# Nanobody replacements against SecB

The target is the protein-export chaperone SecB from Dysosmobacter: MNMENNCILKLNHLLFDEITFNRVNFKSKNDLQVEFGFAFNKRENGEFVSSIRIIGTKKDEYNFVVRASGYFQISEAVEDSDILIQQNAIAIVFPYIRSQISLLTAQPEVDPVILPPMNIAQMVKESIENQHKTESSTTN

The starting nanobody, numbered sequentially along its chain: QVQLVESGGGLVRTGGSLRLSCAASGSNPRIAMVKWYRQAPGLQREWIATIFRNGAENYASSVEGRFTGSRENEETVYLYLNNLEPEDTAVYYCEVSLLYDVENYWGQGTQVTVSS

Co-folded model of the target and the binder:
Amino acid sequence: MNMENNCILKLNHLLFDEITFNRVNFKSKNDLQVEFGFAFNKRENGEFVSSIRIIGTKKDEYNFVVRASGYFQISEAVEDSDILIQQNAIAIVFPYIRSQISLLTAQPEVDPVILPPMNIAQMVKESIENQHKTESSTTN
Amino acid sequence: QVQLVESGGGLVRTGGSLRLSCAASGSNPRIAMVKWYRQAPGLQREWIATIFRNGAENYASSVEGRFTGSRENEETVYLYLNNLEPEDTAVYYCEVSLLYDVENYWGQGTQVTVSS
Repeated sequence: MNMENNCILKLNHLLFDEITFNRVNFKSKNDLQVEFGFAFNKRENGEFVSSIRIIGTKKDEYNFVVRASGYFQISEAVEDSDILIQQNAIAIVFPYIRSQISLLTAQPEVDPVILPPMNIAQMVKESIENQHKTESSTTN
Repeated sequence: QVQLVESGGGLVRTGGSLRLSCAASGSNPRIAMVKWYRQAPGLQREWIATIFRNGAENYASSVEGRFTGSRENEETVYLYLNNLEPEDTAVYYCEVSLLYDVENYWGQGTQVTVSS
């Protein structure tokens, strides 16, 4: 049984590294395309940084980029695998990005954007799997 | 490790055109977004264009209507520079964002020189 959430991960800082919204034309019929990126960088003394970047593009209408980094401290009592820690950290950071995207799209002549919250664990798994395959295979 | 190479710069007369290339190589690079910057001697680096994977584009007002980006494939993006003016003289850099990644990658730049 895992300890309560406050003993596993401590979020020390959350920074928005990039927030941009660019309107290029009036409302279009194109679909919004959203692309996700994740990074996990270990530091010293049980610290690590978990970052998310979301790129949204609605062709001929607007685009946005939001990047956030959470600075975490891992409790000494935690012995979970790296994947579980990564999933938990992303789950903590993701709501901040979802909220920021909602704010960015809460303006005239823009349909509100609602990111689904339930895909985080799967998205992290897919990101790791694609990164591992990328590292083992090189094509020029 | 991902590497970025800009190319296509050169010397051109006022009114001329060039095509810059931003190419990623390494472990299966798939471009999500390319930002183009330029830096004239003694000035700060200036953002000029962003080219997204789905073909969406943003331009700085100084180049809008004259510069056009396009995605060649998963690893390469072009920037077409048209109706060049001496004020466009600068080193041009691309900053690449890849799918599934949050890191940005830079090349060493390519020189564009526009003479009268």

Every structure and every effect on binding described here comes from computation, not experiment.

## Trial 1: R53->Y + S97->Q

The starting design is the initial reference. Binder R53, in CDR2, lies against target E35, while binder S97, in CDR3, hydrogen-bonds to the target's own R53. Replacing both is expected to hurt binding. The variant cannot be placed reliably on SecB, so its contacts are unknown. Losing a positive charge beside E35 may contribute.

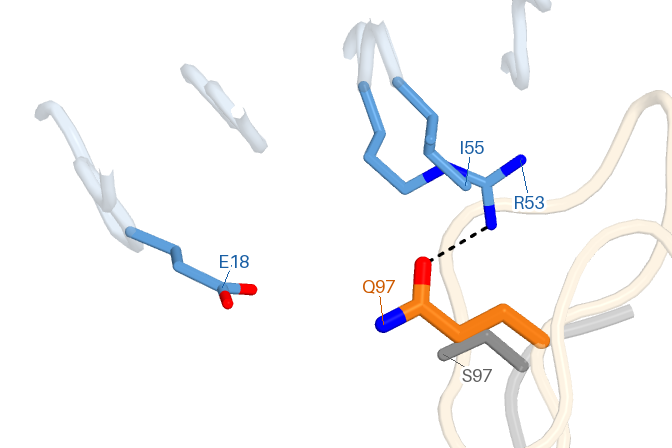
S97->Q near target E18, R53 and I55, with the old side chain gray, the new one orange and target residues blue. In every panel, a dashed line is a polar contact in that particular model; the text follows the consensus of the predictions, so the two can differ.

## Trial 2: A32->Y + L98->D

A32 in CDR1 only grazes target E35 and I55, and L98 in CDR3 makes a backbone hydrogen bond to target R53. This pair is expected to hurt badly. No dependable binding arrangement emerges. Tyrosine may be too bulky, or aspartate unwelcome near the acidic E35.

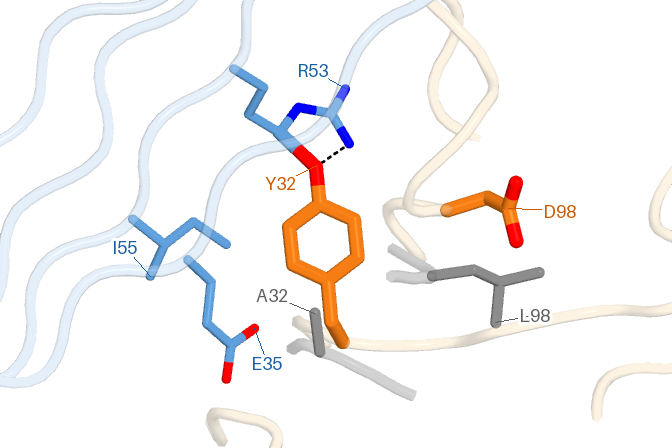
A32->Y + L98->D with target E35, R53 and I55.

## Trial 3: S97->G + V102->F

S97 hydrogen-bonds to target R53, and V102, also in CDR3, rests on target strand residues G37 to A39 and S51 to R53. Together the replacements are expected to hurt severely, and the binder's position becomes uncertain. Glycine gives up a hydroxyl and may loosen the loop, but its effect cannot be separated from that of phenylalanine.

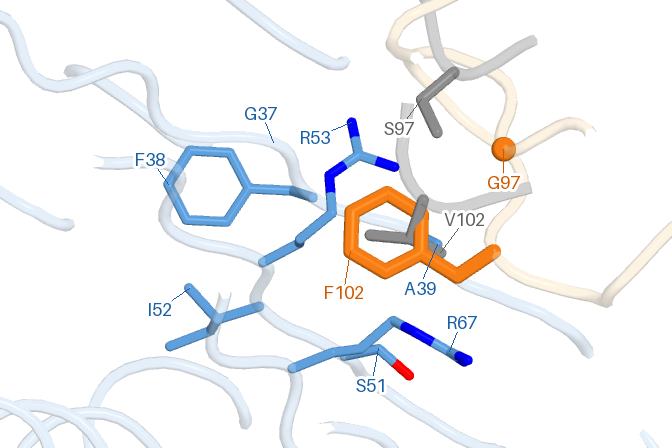
S97->G + V102->F with target G37 to A39, S51 to R53 and R67.

## Trial 4: R53->I + N58->H

Binder R53 meets target E35, while N58 in CDR2 touches target N22 and hydrogen-bonds to target N63. The change is expected to hurt. No trustworthy complex is predicted. Isoleucine offers E35 no charge, and histidine may not reproduce the amide's bonding geometry.

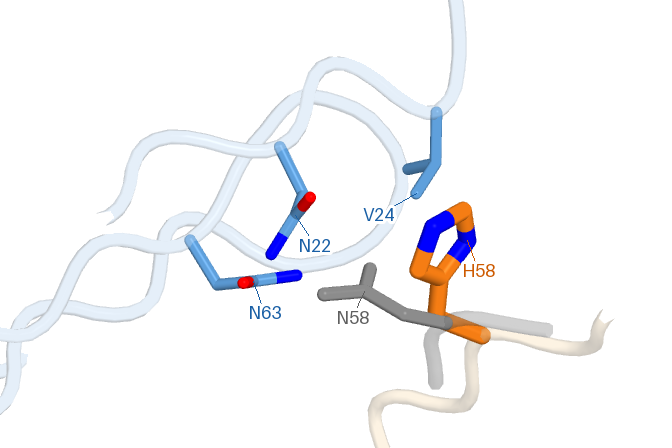
N58->H with target N22, V24 and N63.

## Trial 5: R30->K + F52->L

R30 in CDR1 hydrogen-bonds to target N130. F52 in CDR2 covers target I55, T57, N63 and V65. Though chemically conservative, these replacements are expected to hurt greatly. The placement is unresolved, but leucine plausibly covers less of this partly hydrophobic patch, and lysine has fewer hydrogen-bonding options than arginine.

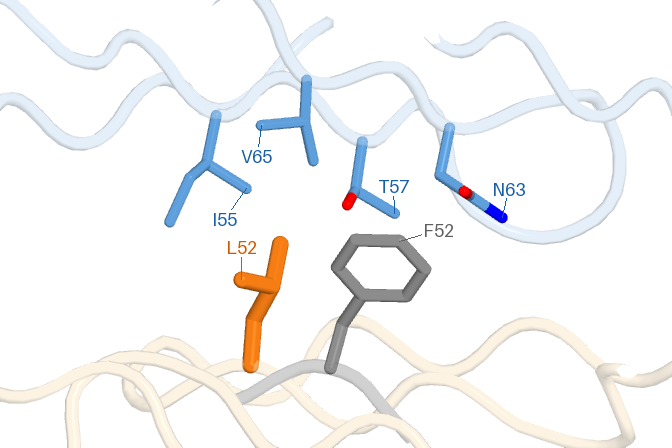
F52->L with target I55, T57, N63 and V65.

## Trial 6: R53->F + S97->R

The old partners are again target E35 for binder R53 and target R53 for binder S97. This combination is expected to hurt, and it yields no reliable arrangement. It removes a positive charge near an acid and adds one near an arginine, both potentially unfavorable. All three variants lacking binder R53 fare worse, though each carries a second replacement.

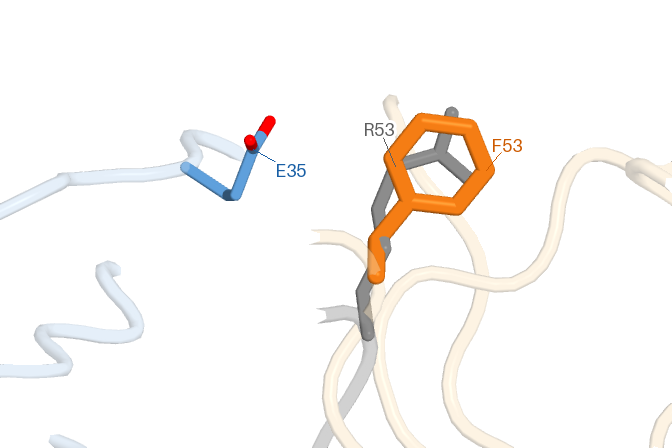
R53->F beside target E35.

## Trial 7: R30->H + Y100->L

R30 bonds to target N130. Y100 in CDR3 leans on target helix residues S127 and N130 and makes a backbone hydrogen bond to Q131. Changing the two is expected to hurt. H30 finds no lasting partner, and L100 makes only a backbone-to-backbone bond with target F36. Both positions let go of the helix, a likely source of the cost.

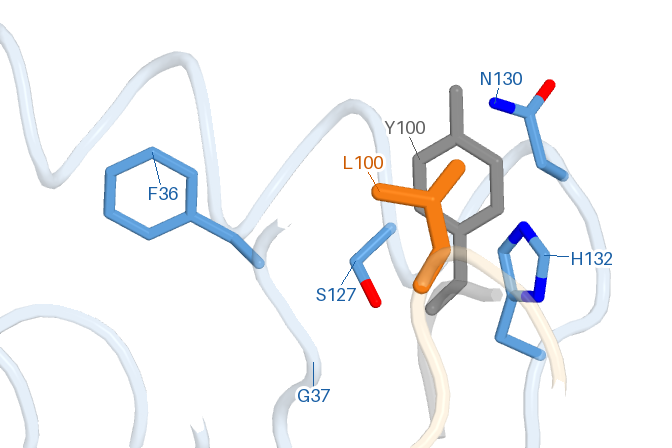
Y100->L with target F36, G37, S127, N130 and H132.

## Trial 8: K35->Y + N54->Y

Binder K35 in CDR1 forms a salt bridge with target E18, and N54 in CDR2 touches and hydrogen-bonds to target T57. The two tyrosines are expected to hurt substantially. Where this variant sits is unclear. It gives up a charge pair and puts a large ring in place of a compact amide, and either could be responsible.

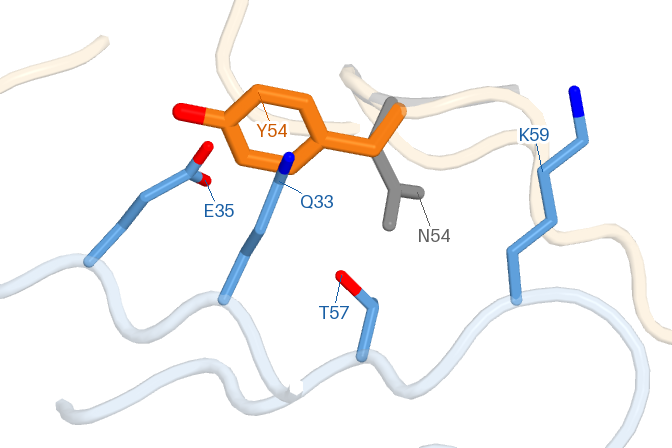
N54->Y, with the variant laid onto the reference pose, near target Q33, E35, T57 and K59.

## Trial 9: G55->P + A56->S

In CDR2, G55 brushes target K59 and A56 sits against target T57. These replacements are expected to help, and the variant becomes the reference. P55 still only brushes K59, but S56 hydrogen-bonds to target N63, and binder N54 gains a bond to target E35. Serine supplies a hydroxyl at a polar site, while proline may stiffen the loop in a useful shape.

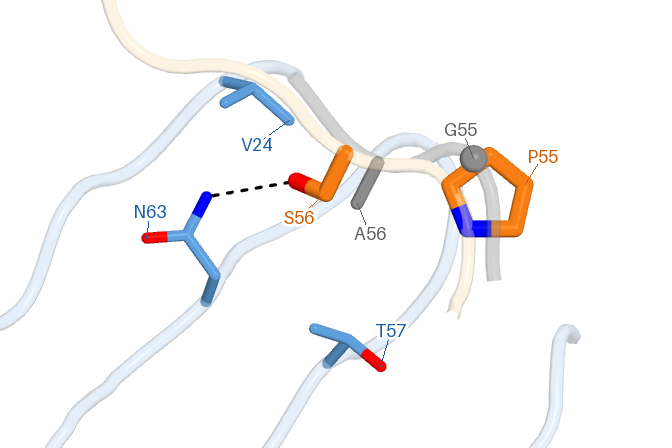
G55->P + A56->S with target V24, T57 and N63.

## Trial 10: S27->Y + Y100->F

S27 in CDR1 makes glancing contact with target E135. Y100 lies along target S127 and N130, with backbone hydrogen bonds to S127 and Q131. The pair is expected to make little difference, so the reference stands. Y27 reaches target H132, and F100 keeps all of tyrosine's contacts, suggesting that the ring matters more than its hydroxyl.

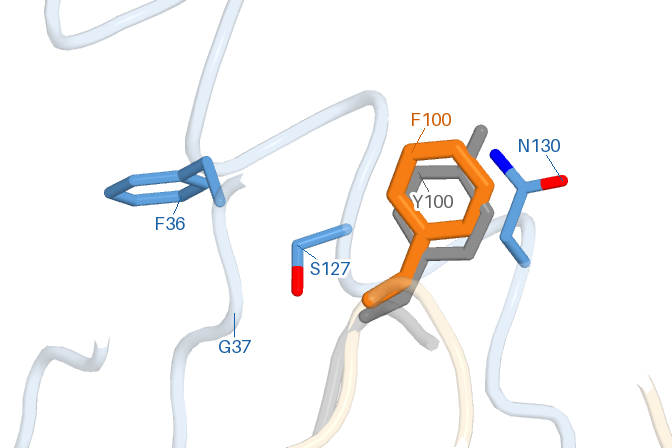
Y100->F with target F36, G37, S127 and N130.

## Trial 11: L99->R + V102->Y

L99 in CDR3 lies against target E35, and V102 contacts target G37 to A39, S51 to R53 and R67. The new pair is expected to help and is carried forward into the reference.

R99 keeps the contact with E35 and adds a salt bridge. Y102 covers much the same surface as valine, hydrogen-bonds to target D17 and pairs its backbone with target F38, as Y100 now does too. Both charge matching and better strand pairing may contribute. Phenylalanine at 102 in trial 3 could not offer D17 a hydroxyl, although that variant also lacked S97.

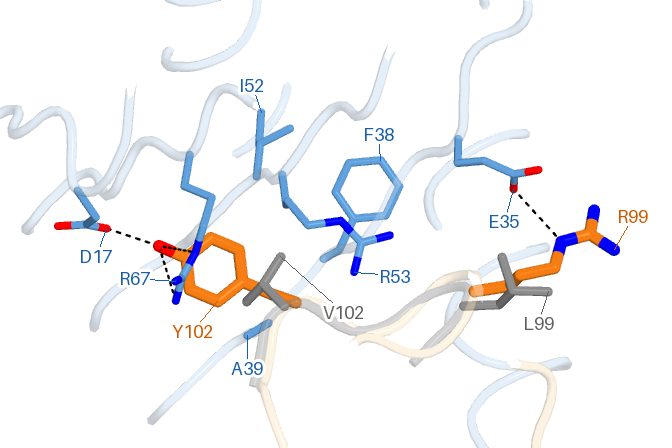
L99->R + V102->Y with target D17, E35, F38, A39, I52, R53 and R67.

## Trial 12: N58->S + Y100->N

N58 contacts target N22 and N63. Y100 links the backbone of target F36 and F38 with helix residues S127, N130 and Q131. Shrinking both side chains is expected to hurt. S58 keeps the N63 bond but leaves N22, and N100 retains only the F36 backbone bond. Binder E103 also loses its bond to target N41. Despite added contacts from binder A32 and N54, the result fits a need for an aromatic ring against the helix.

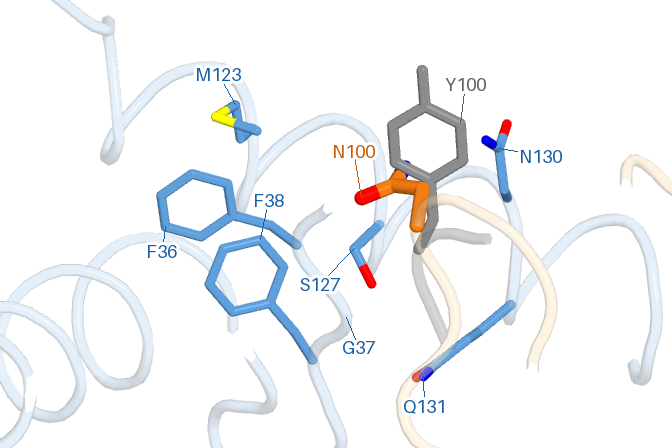
Y100->N with target F36 to F38, M123, S127, N130 and Q131.

## Trial 13: S27->I + E103->V

S27 has no persistent partner in this reference, while E103 in CDR3 hydrogen-bonds to target N41. These hydrophobic replacements are expected to hurt considerably. I27 touches target T134, but V103 merely skims target R67. Binder F52, R99 and Y100 also lose close contact with target V65, E35 and N130, respectively. Losing the N41 bond may unsettle CDR3, though isoleucine could share the blame.

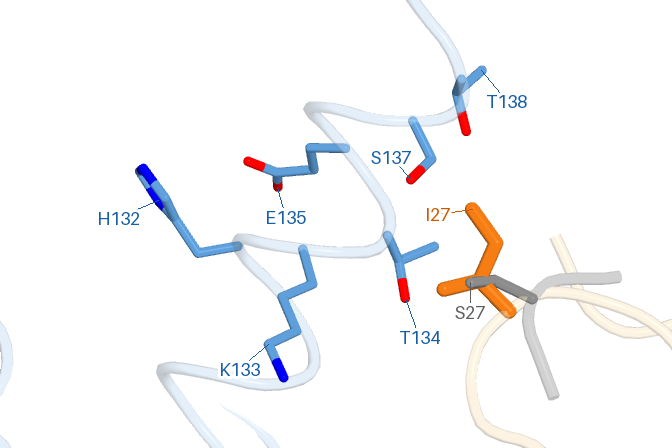
S27->I with target H132 to E135, S137 and T138.

## Trial 14: S56->A + Y102->V

S56 touches target T57 and bonds to N63, while Y102 covers the target strands and bonds to D17 and F38. Restoring the starting residues is expected to hurt. Those hydrogen bonds disappear, as does the backbone bond between Y100 and target F36, although S97 regains its bond to target R53. At least one of S56 and Y102 therefore seems to contribute beyond P55 and R99.

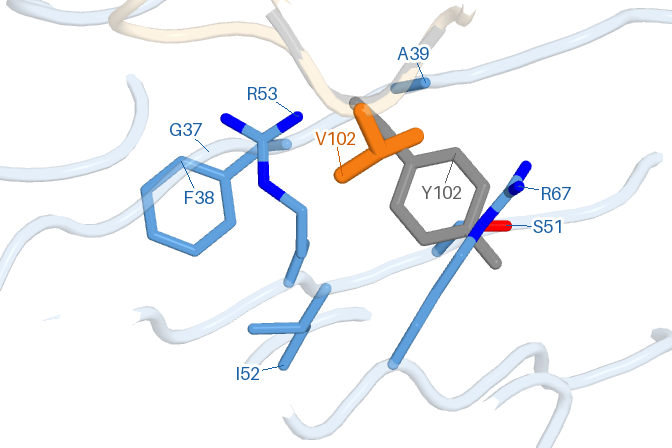
Y102->V with target G37 to A39, S51 to R53 and R67.

## Trial 15: S56->G + N104->Y

S56 contacts target T57 and N63, whereas N104 in CDR3 only just reaches target R67. The replacements are expected to hurt a great deal. G56 loses the N63 bond, while Y104 lies against target R53 and R67 and hydrogen-bonds to E18. The binder shifts, gaining a salt bridge from its E57 to target K59 but losing the one from its K35 to target E18. Binder M33 also leaves target V65. The new contacts apparently cannot repay those displaced.

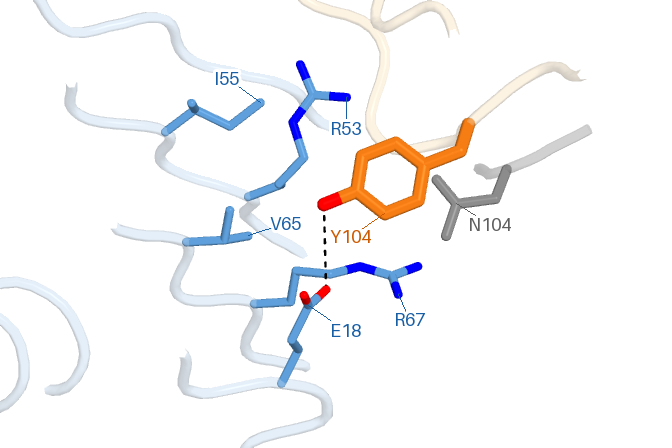
N104->Y with target E18, R53, I55, V65 and R67.

## What SecB wants from a binder

The best design carries G55->P + A56->S + L99->R + V102->Y. It has a confidently modelled interface and is predicted to bind far better than the start: QVQLVESGGGLVRTGGSLRLSCAASGSNPRIAMVKWYRQAPGLQREWIATIFRNPSENYASSVEGRFTGSRENEETVYLYLNNLEPEDTAVYYCEVSLRYDYENYWGQGTQVTVSS

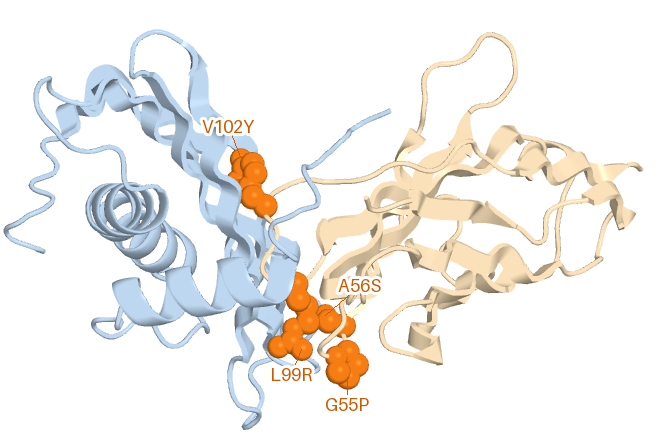
The final complex, with SecB pale blue, the binder pale orange and side chains that differ from the start as orange spheres.

The predictions favor a CDR3 that pairs its backbone with target F36 and F38. They favor an aromatic ring at binder 100 against the helix, and tyrosine at 102, covering the strands and reaching target D17. Target acids suit positive partners: binder K35 for E18, and binder R53 and R99 for E35. Binder M33 and F52 supply hydrophobic cover for target I55 and V65.

Around this core, the favored side chains make hydrogen bonds: binder R30 to target N130, N54 to E35, S56 and N58 to N63, and E103 to N41, with P55 possibly steadying CDR2.

The predictions argue against removing those charges and polar groups, giving up the rings at binder 52 or 100, or adding bulk at 32, 54 or 104. Because every trial changes two positions, each single-residue preference remains an inference.